# Substitutions in a nanobody against a Colossusvirus tail protein

A glycine, with no side chain to cover its backbone, lies in one of the strands that form the binding site on this Colossusvirus tail protein. Hydrophobic, polar and charged residues share the surface around it. The binder is a 122-residue nanobody.

Target sequence: MPHSLDAIANRVRMADPNLLHLSLEADLLHTLLLQSEWPPEWHHVTRFNPLDRLESAISLIERFFPGWDFGVQYRFDDKTDEKYASAVLSTPNGSTVYSEEVRGGCIAMPKATCLVLLRGLKDQLSHAA

Starting nanobody: QVQLVESGGGSAQPGGSLRLSCAVSGSIFSLFFPGWFRQAPGKQRELVARINSGLGSTNYADSVKGRFTISRDNGWNTVYLQSNSLKPEDSAVYYCNVFVQPEPGQGFEGYWGQGTQVTVSS

Predicted structure:
Amino acid sequence: MPHSLDAIANRVRMADPNLLHLSLEADLLHTLLLQSEWPPEWHHVTRFNPLDRLESAISLIERFFPGWDFGVQYRFDDKTDEKYASAVLSTPNGSTVYSEEVRGGCIAMPKATCLVLLRGLKDQLSHAA
Amino acid sequence: QVQLVESGGGSAQPGGSLRLSCAVSGSIFSLFFPGWFRQAPGKQRELVARINSGLGSTNYADSVKGRFTISRDNGWNTVYLQSNSLKPEDSAVYYCNVFVQPEPGQGFEGYWGQGTQVTVSS
């Protein structure tokens, strides 16, 4: 379980957000589908692309972490001319916080969101075991 | 380093208003979840209001919905809490809270202000 989440998270981190990653999208969703019962609409990869569509990635956050606060944004560091996408997932009282940051602008926001989801799932499943 | 300076607390009559401010300064690359918490004597600290970055939504405690409004100034890392129709039950120390990434590549940490007292006459 955590090993499978680690493997998919590593693949997501290495994926270039400027490219389409249909095989990785399918593997990500299959990995997540093994974790719980899913709405039927999420069984169709071609309609639910969390690495490509921010709305899809946010829907996963809402499914797995209902009631948690979520934020995603990108920042430009004008000193290095680099862009970063950051995602943060927090309990409402701030007692548990997960964060992820990747290089890339707004096109990398789905990637950051999926990574913070995977980090949160790994930690939650480790504490539930 | 990150510093939070709260202001705008004080005394009010029931039905009155106060506007709390929290200025966030220091090394700030990214800032998430600016918010206000409060703690009355003998009670646990509770969420009052929080802004969800990137989603545009806000969370309010049920006890303040419709009376309090949280906002931020986009050009100045400053968070406001407009507190209207104040009640004696709103008396507490109010704390500003943010999650900050000081530099790219670093993690996010939660920071708290020192607190500002709000007292509403009974």
């Amino acid at each position: 379980m955590p090993h499978s989440l680690d493997a998919i998270a590593n693949r997501v981190r290495m994926a270039d957000p400027n490219l389409l990653h249909l095989s990785l999208e399918a593997d990500l969703l299959h990995t997540l589908l093994l974790q719980s019962e899913w709405p039927p609409e999420w069984h169709h990869v071609t309609r639910f692309n969390p690495l490509d569509r921010l709305e899809s990635a946010i829907s996963l956050i809402e499914r797995f972490f209902p009631g948690w606060d979520f934020g995603v944004q990108y920042r430009f560091d004008d000193k290095t001319d680099e862009k970063y996408a950051s995602a943060v997932l927090s309990t409402p009282n701030g007692s548990t916080v997960y964060s992820e940051e990747v290089r890339g602008g707004c096109i990398a926001m789905p990637k950051a969101t999926c990574l913070v989801l995977l980090r949160g799932l790994k930690d939650q499943l480790s504490h539930a075991a | 380093q990150v510093q939070l300076v709260e202001s705008g607390g004080g005394s009010a009559q029931p039905g009155g208003s106060l506007r709390l401010s929290c200025a966030v300064s220091g090394s700030i690359f990214s800032l998430f979840f600016p918010g206000w918490f409060r703690q009355a004597p003998g009670k646990q600290r509770e969420l009052v209001a929080r802004i969800n970055s990137g989603l545009g939504s806000t969370n309010y405690a049920d006890s303040v919905k419709g009376r309090f409004t949280i906002s931020r100034d986009n050009g100045w890392n400053t968070v406001y809490l407009q507190s209207n129709s104040l009640k004696p039950e709103d008396s507490a120390v109010y704390y500003c809270n943010v999650f900050v990434q000081p530099e790219p590549g670093q993690g996010f940490e939660g920071y708290w202000g020192q607190g500002t007292q709000v007292t509403v006459s009974s």

The structures are computed, and every change in binding is a prediction rather than a measurement. Residues are numbered sequentially along each chain, not by an antibody scheme. Each mutant is built on and compared with the baseline, the best design so far.

1. F32→L + S53→G. In the binder's CDR1, F32 lies against target G71, V72, Q73, S86 and V88, while S53 in CDR2 only grazes target F70, G71 and V72. Predicted affinity is much lower, and no reliable binding arrangement emerges. Losing the broad aromatic ring is a plausible cause, but this pair does not separate the two substitutions.

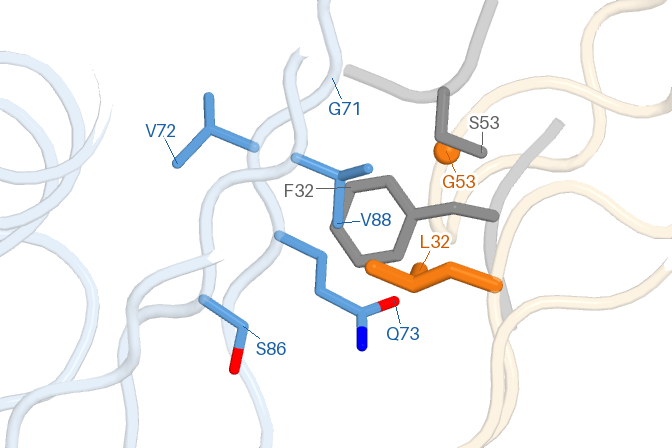
F32→L + S53→G near target G71, Q73 and V88, with old side chains gray, new ones orange and target residues blue. Throughout, dashed lines are the polar contacts of just the one model drawn; the text counts only contacts that most of the models share.

2. F33→G. The neighboring CDR1 phenylalanine covers target D69, F70, G71, V88 and S90. The calculation strongly disfavors the mutant and cannot place it with confidence. Glycine removes the whole side chain, which probably leaves this patch of strands uncovered.

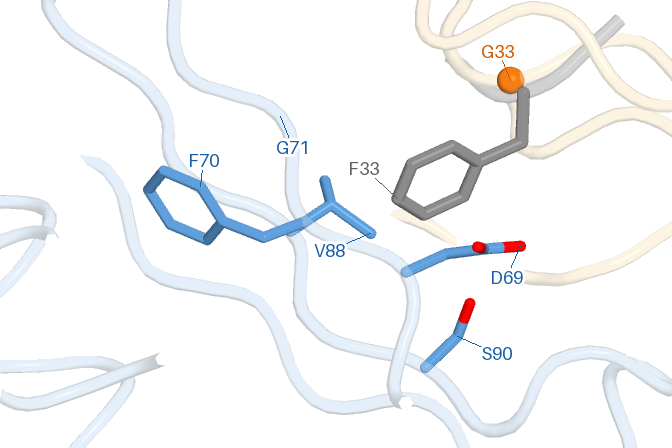
F33→G beside target D69, F70, G71, V88 and S90.

3. F99→I. This CDR3 residue rests on target G94 and V97. The mutant comes out ahead in the prediction. Isoleucine keeps the contact with V97 and gives up G94, while binder F29 gains contact with target F76. A compact, branched hydrophobe may fit against the valine more easily than a ring does. I99 enters the baseline.

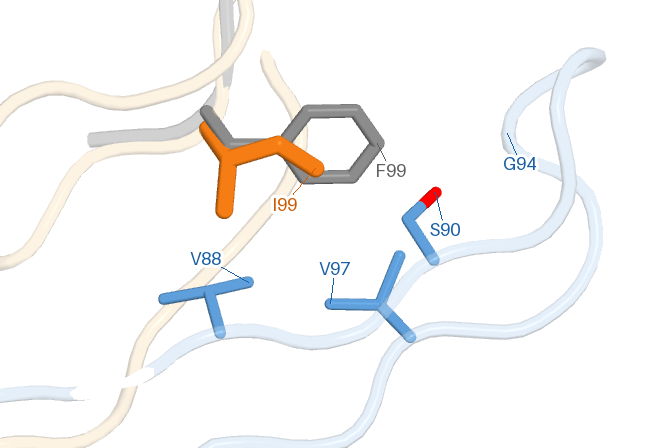
F99→I beside target G94 and V97.

4. F32→L. The ring spanning target G71, V72, Q73, S86 and V88 is now replaced on its own. The substitution is predicted to destabilize the complex greatly, leaving no dependable model of it. Leucine is therefore damaging even with binder S53 intact. Hydrophobicity alone seems insufficient here, perhaps because a flat ring lies closer to the exposed backbone of the target glycine.

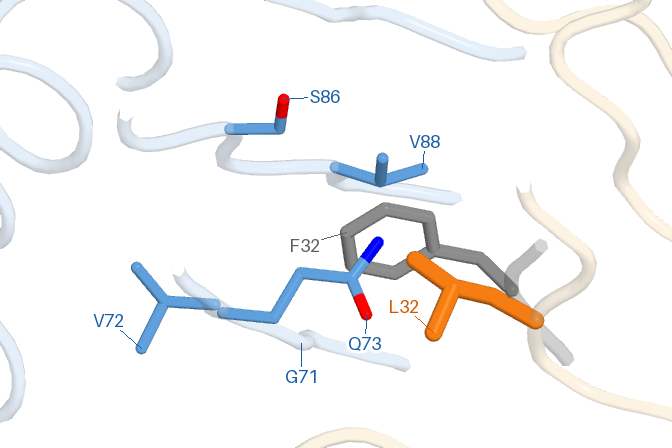
F32→L beside target G71, V72, Q73, S86 and V88.

5. F33→Y + R50→A. Binder F33 covers the patch around target F70 and V88. R50, in CDR2, forms a salt bridge with target D69 and hydrogen bonds to S90 and the backbone of T91 and P92. The mutant falls far behind in the prediction, with its placement uncertain. Alanine cannot make those polar bonds, and the tyrosine hydroxyl may crowd the interface. Either or both could be responsible.

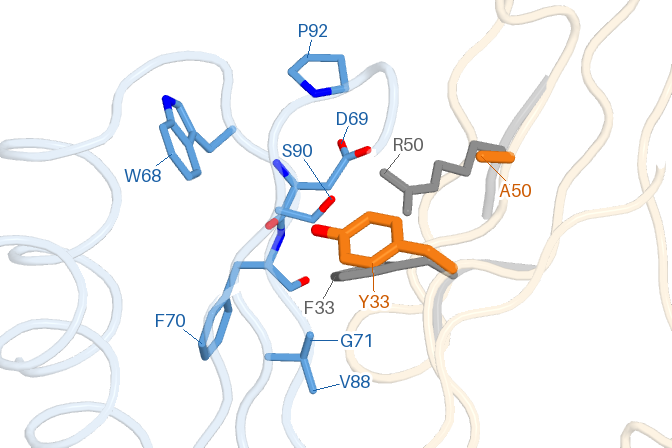
F33→Y + R50→A, laid onto the baseline's pose, near target D69, F70, S90 and P92.

6. F33→A. This substitution trims the ring over target D69, F70, G71, V88 and S90 to a methyl group. Predicted affinity drops sharply, and no convincing complex is found. Alanine is much less flexible than glycine yet also fares poorly, which points to the missing ring as the common cause.

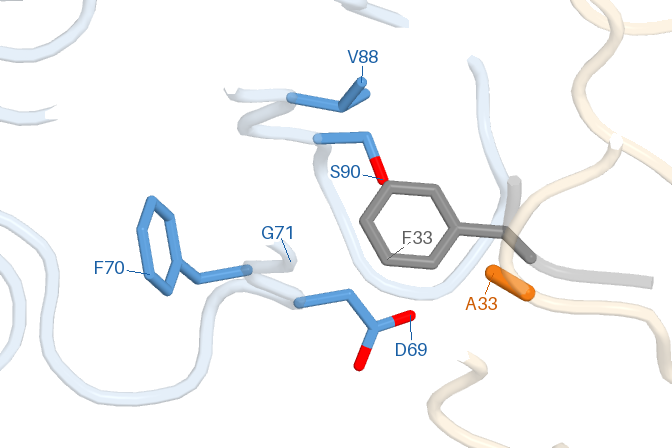
F33→A beside target D69, F70, G71, V88 and S90.

7. F29→N + Q101→P. In CDR1, F29 contacts target R75, F76, D77 and Y84, and its backbone hydrogen-bonds to R75. Binder Q101, in CDR3, hydrogen-bonds to target E101. The pair is heavily disfavored by the calculation, which settles on no clear orientation. Asparagine offers little nonpolar surface, and proline removes a hydrogen-bonding side chain while constraining the loop. Their separate costs are unknown.

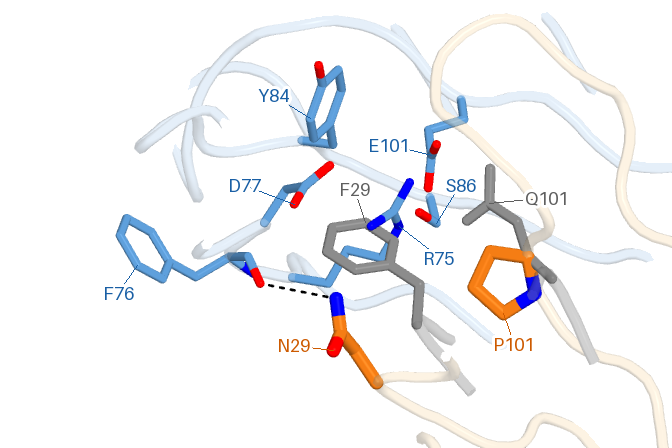
F29→N + Q101→P near target R75, F76, D77, Y84 and E101.

8. S53→A. The CDR2 serine makes only glancing contact with target F70, G71 and Q73. Predicted affinity is essentially unchanged. Alanine has no persistent contact with the target, so the serine hydroxyl appears to contribute little. The baseline keeps S53.

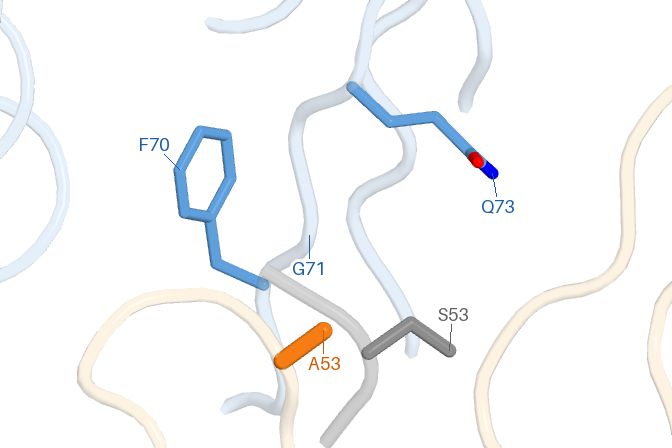
S53→A near target F70, G71 and Q73.

9. F29→W + L31→D. Binder F29 sits against target R75, F76, D77 and Y84, and the backbone of nearby L31 hydrogen-bonds to target Q73. A large destabilization is predicted, and the mutant has no well-defined position on the target. Tryptophan may be too bulky, or the new negative charge may disturb CDR1, but neither is tested alone.

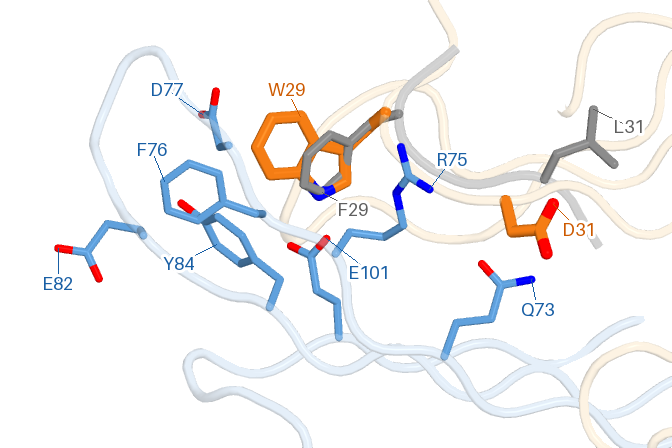
F29→W + L31→D, laid onto the baseline's pose, near target Q73, R75, D77 and Y84.

10. G54→F. This CDR2 glycine just brushes target V72. The substitution is predicted to stabilize the complex. The new ring reaches the target's L54 and helical I58, along with F70, G71 and V72, probably burying hydrophobic surface that glycine leaves open. Elsewhere, binder I99 gains contact with target V88, and binder F33 loses contact with G71. F54 joins I99 in the baseline.

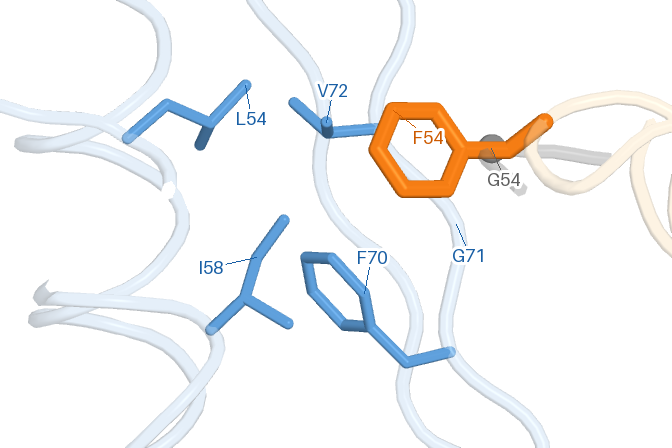
G54→F beside target L54, I58, F70, G71 and V72.

11. P104→R. The CDR3 proline leans on target D77 and Y84. Predicted affinity is far lower, with no trustworthy structure for the complex. Arginine would seem to suit the nearby acidic residues, so charge does not explain the result. Removing proline's restraint on the loop may be the cost.

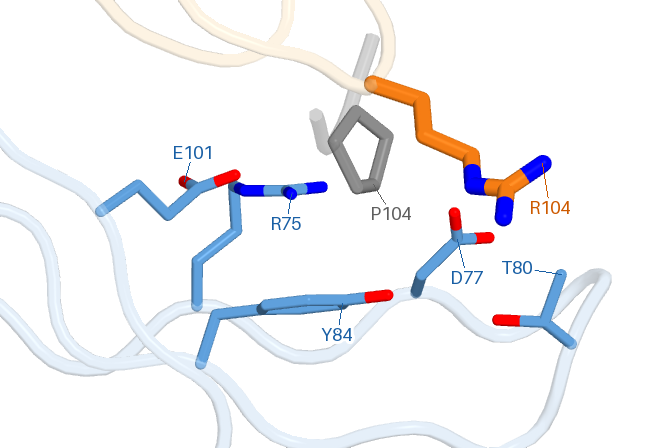
P104→R near target D77, Y84 and E101.

12. P104→Y. Tyrosine takes the place of the same proline against target D77 and Y84. This mutant comes out well behind in the prediction and cannot be positioned reliably. Similar results from two quite different side chains suggest that the proline helps shape CDR3.

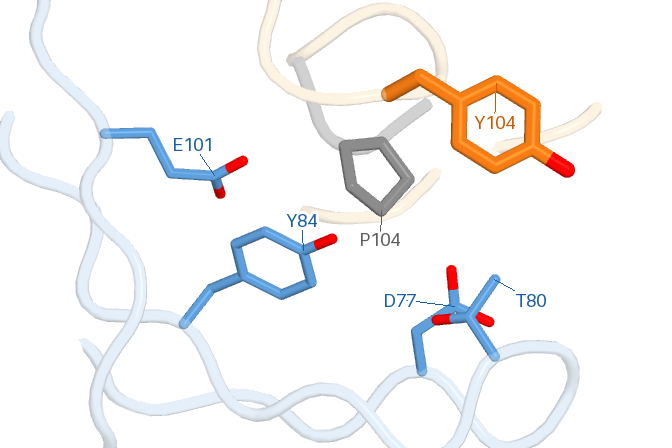
P104→Y near target D77 and Y84.

13. F108→Y. In CDR3, F108 lies across target S86, V88 and S99. The calculation strongly disfavors the substitution and leaves the binding geometry unresolved. Only a hydroxyl is added. It may be costly to bury or require the loop to shift, though there are no dependable contacts to show which.

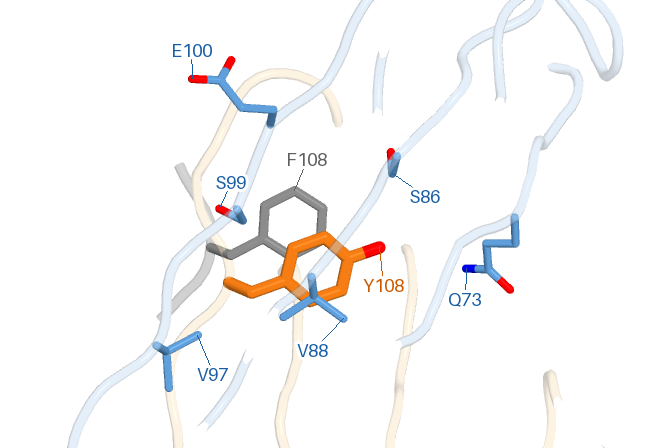
F108→Y beside target S86, V88 and S99.

14. F108→Y + G110→A. The replacement of the ring over target S86, V88 and S99 is paired with one at CDR3 G110, which has no lasting target contact. Predicted affinity is lower than the baseline's, though by less than with tyrosine alone. Y108 keeps the ring's contacts and adds a backbone hydrogen bond to target S99, while A110 grazes target G94 and V97. Binder S30 replaces L31 in hydrogen bonding to target Q73, F29 loses target Y84, and I99 loses target V88. Alanine may steady the loop enough to partly accommodate tyrosine, but neither substitution is kept.

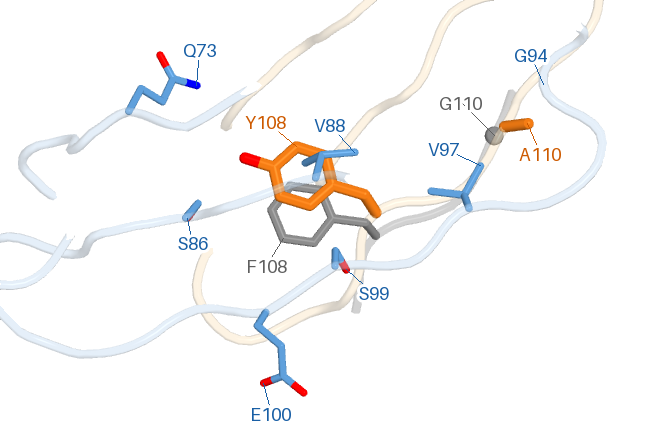
F108→Y + G110→A near target S86, V88, G94, V97 and S99.

15. P104→R + G107→P. Binder P104 contacts target D77 and Y84, whereas G107, further along CDR3, makes no consistent target contact. The pair is favored by the calculation. R104 retains the proline's contacts and adds salt bridges to target D77 and E101, and P107 lightly touches target S99. Binder F108 gains a backbone hydrogen bond to that serine, and the contacts of binder F29, S30, L31 and I99 shift as in mutant 14. Since arginine alone is disfavored, the new proline plausibly restores the rigidity needed to aim it at the acids. P107 is not tested by itself, and both substitutions are kept.

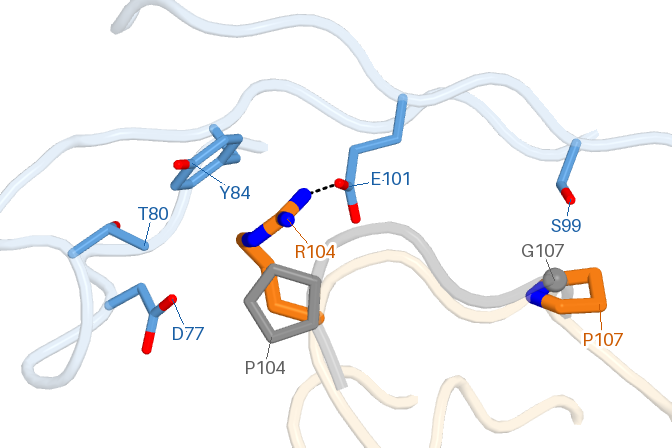
P104→R + G107→P near target D77, Y84, S99 and E101.

The best design carries G54→F + F99→I + P104→R + G107→P. It comes out far ahead of the starting nanobody in the prediction, and its interface is modelled with moderate confidence.

Final nanobody: QVQLVESGGGSAQPGGSLRLSCAVSGSIFSLFFPGWFRQAPGKQRELVARINSFLGSTNYADSVKGRFTISRDNGWNTVYLQSNSLKPEDSAVYYCNVIVQPERGQPFEGYWGQGTQVTVSS

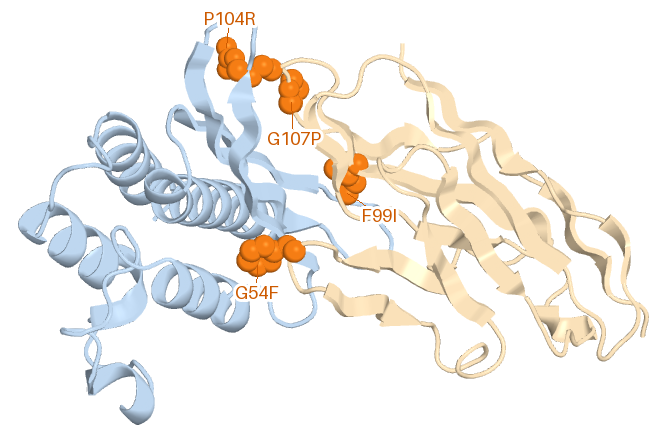
The final complex, with the target pale blue, the binder pale orange and side chains that differ from the start as orange spheres.

Against this target, the predictions favor phenylalanines over the strands: binder F32 and F33 around target F70, G71 and V88, and binder F108 across target S86, V88 and S99. They also favor phenylalanine at binder position 54, reaching toward target I58, and isoleucine at binder position 99, against target V97. Binder position 53 accepts serine or alanine.

The acidic residues are met by arginines: binder R50 at target D69, and binder R104 at target D77 and E101, the latter favored only in company with P107. Binder F29, R50 and Q101 are prudent to keep, although they are only ever replaced as part of a pair. The calculations argue against shrinking the rings at binder positions 32 and 33, placing tyrosine at 108, or removing the proline at 104 without a compensating change in the loop.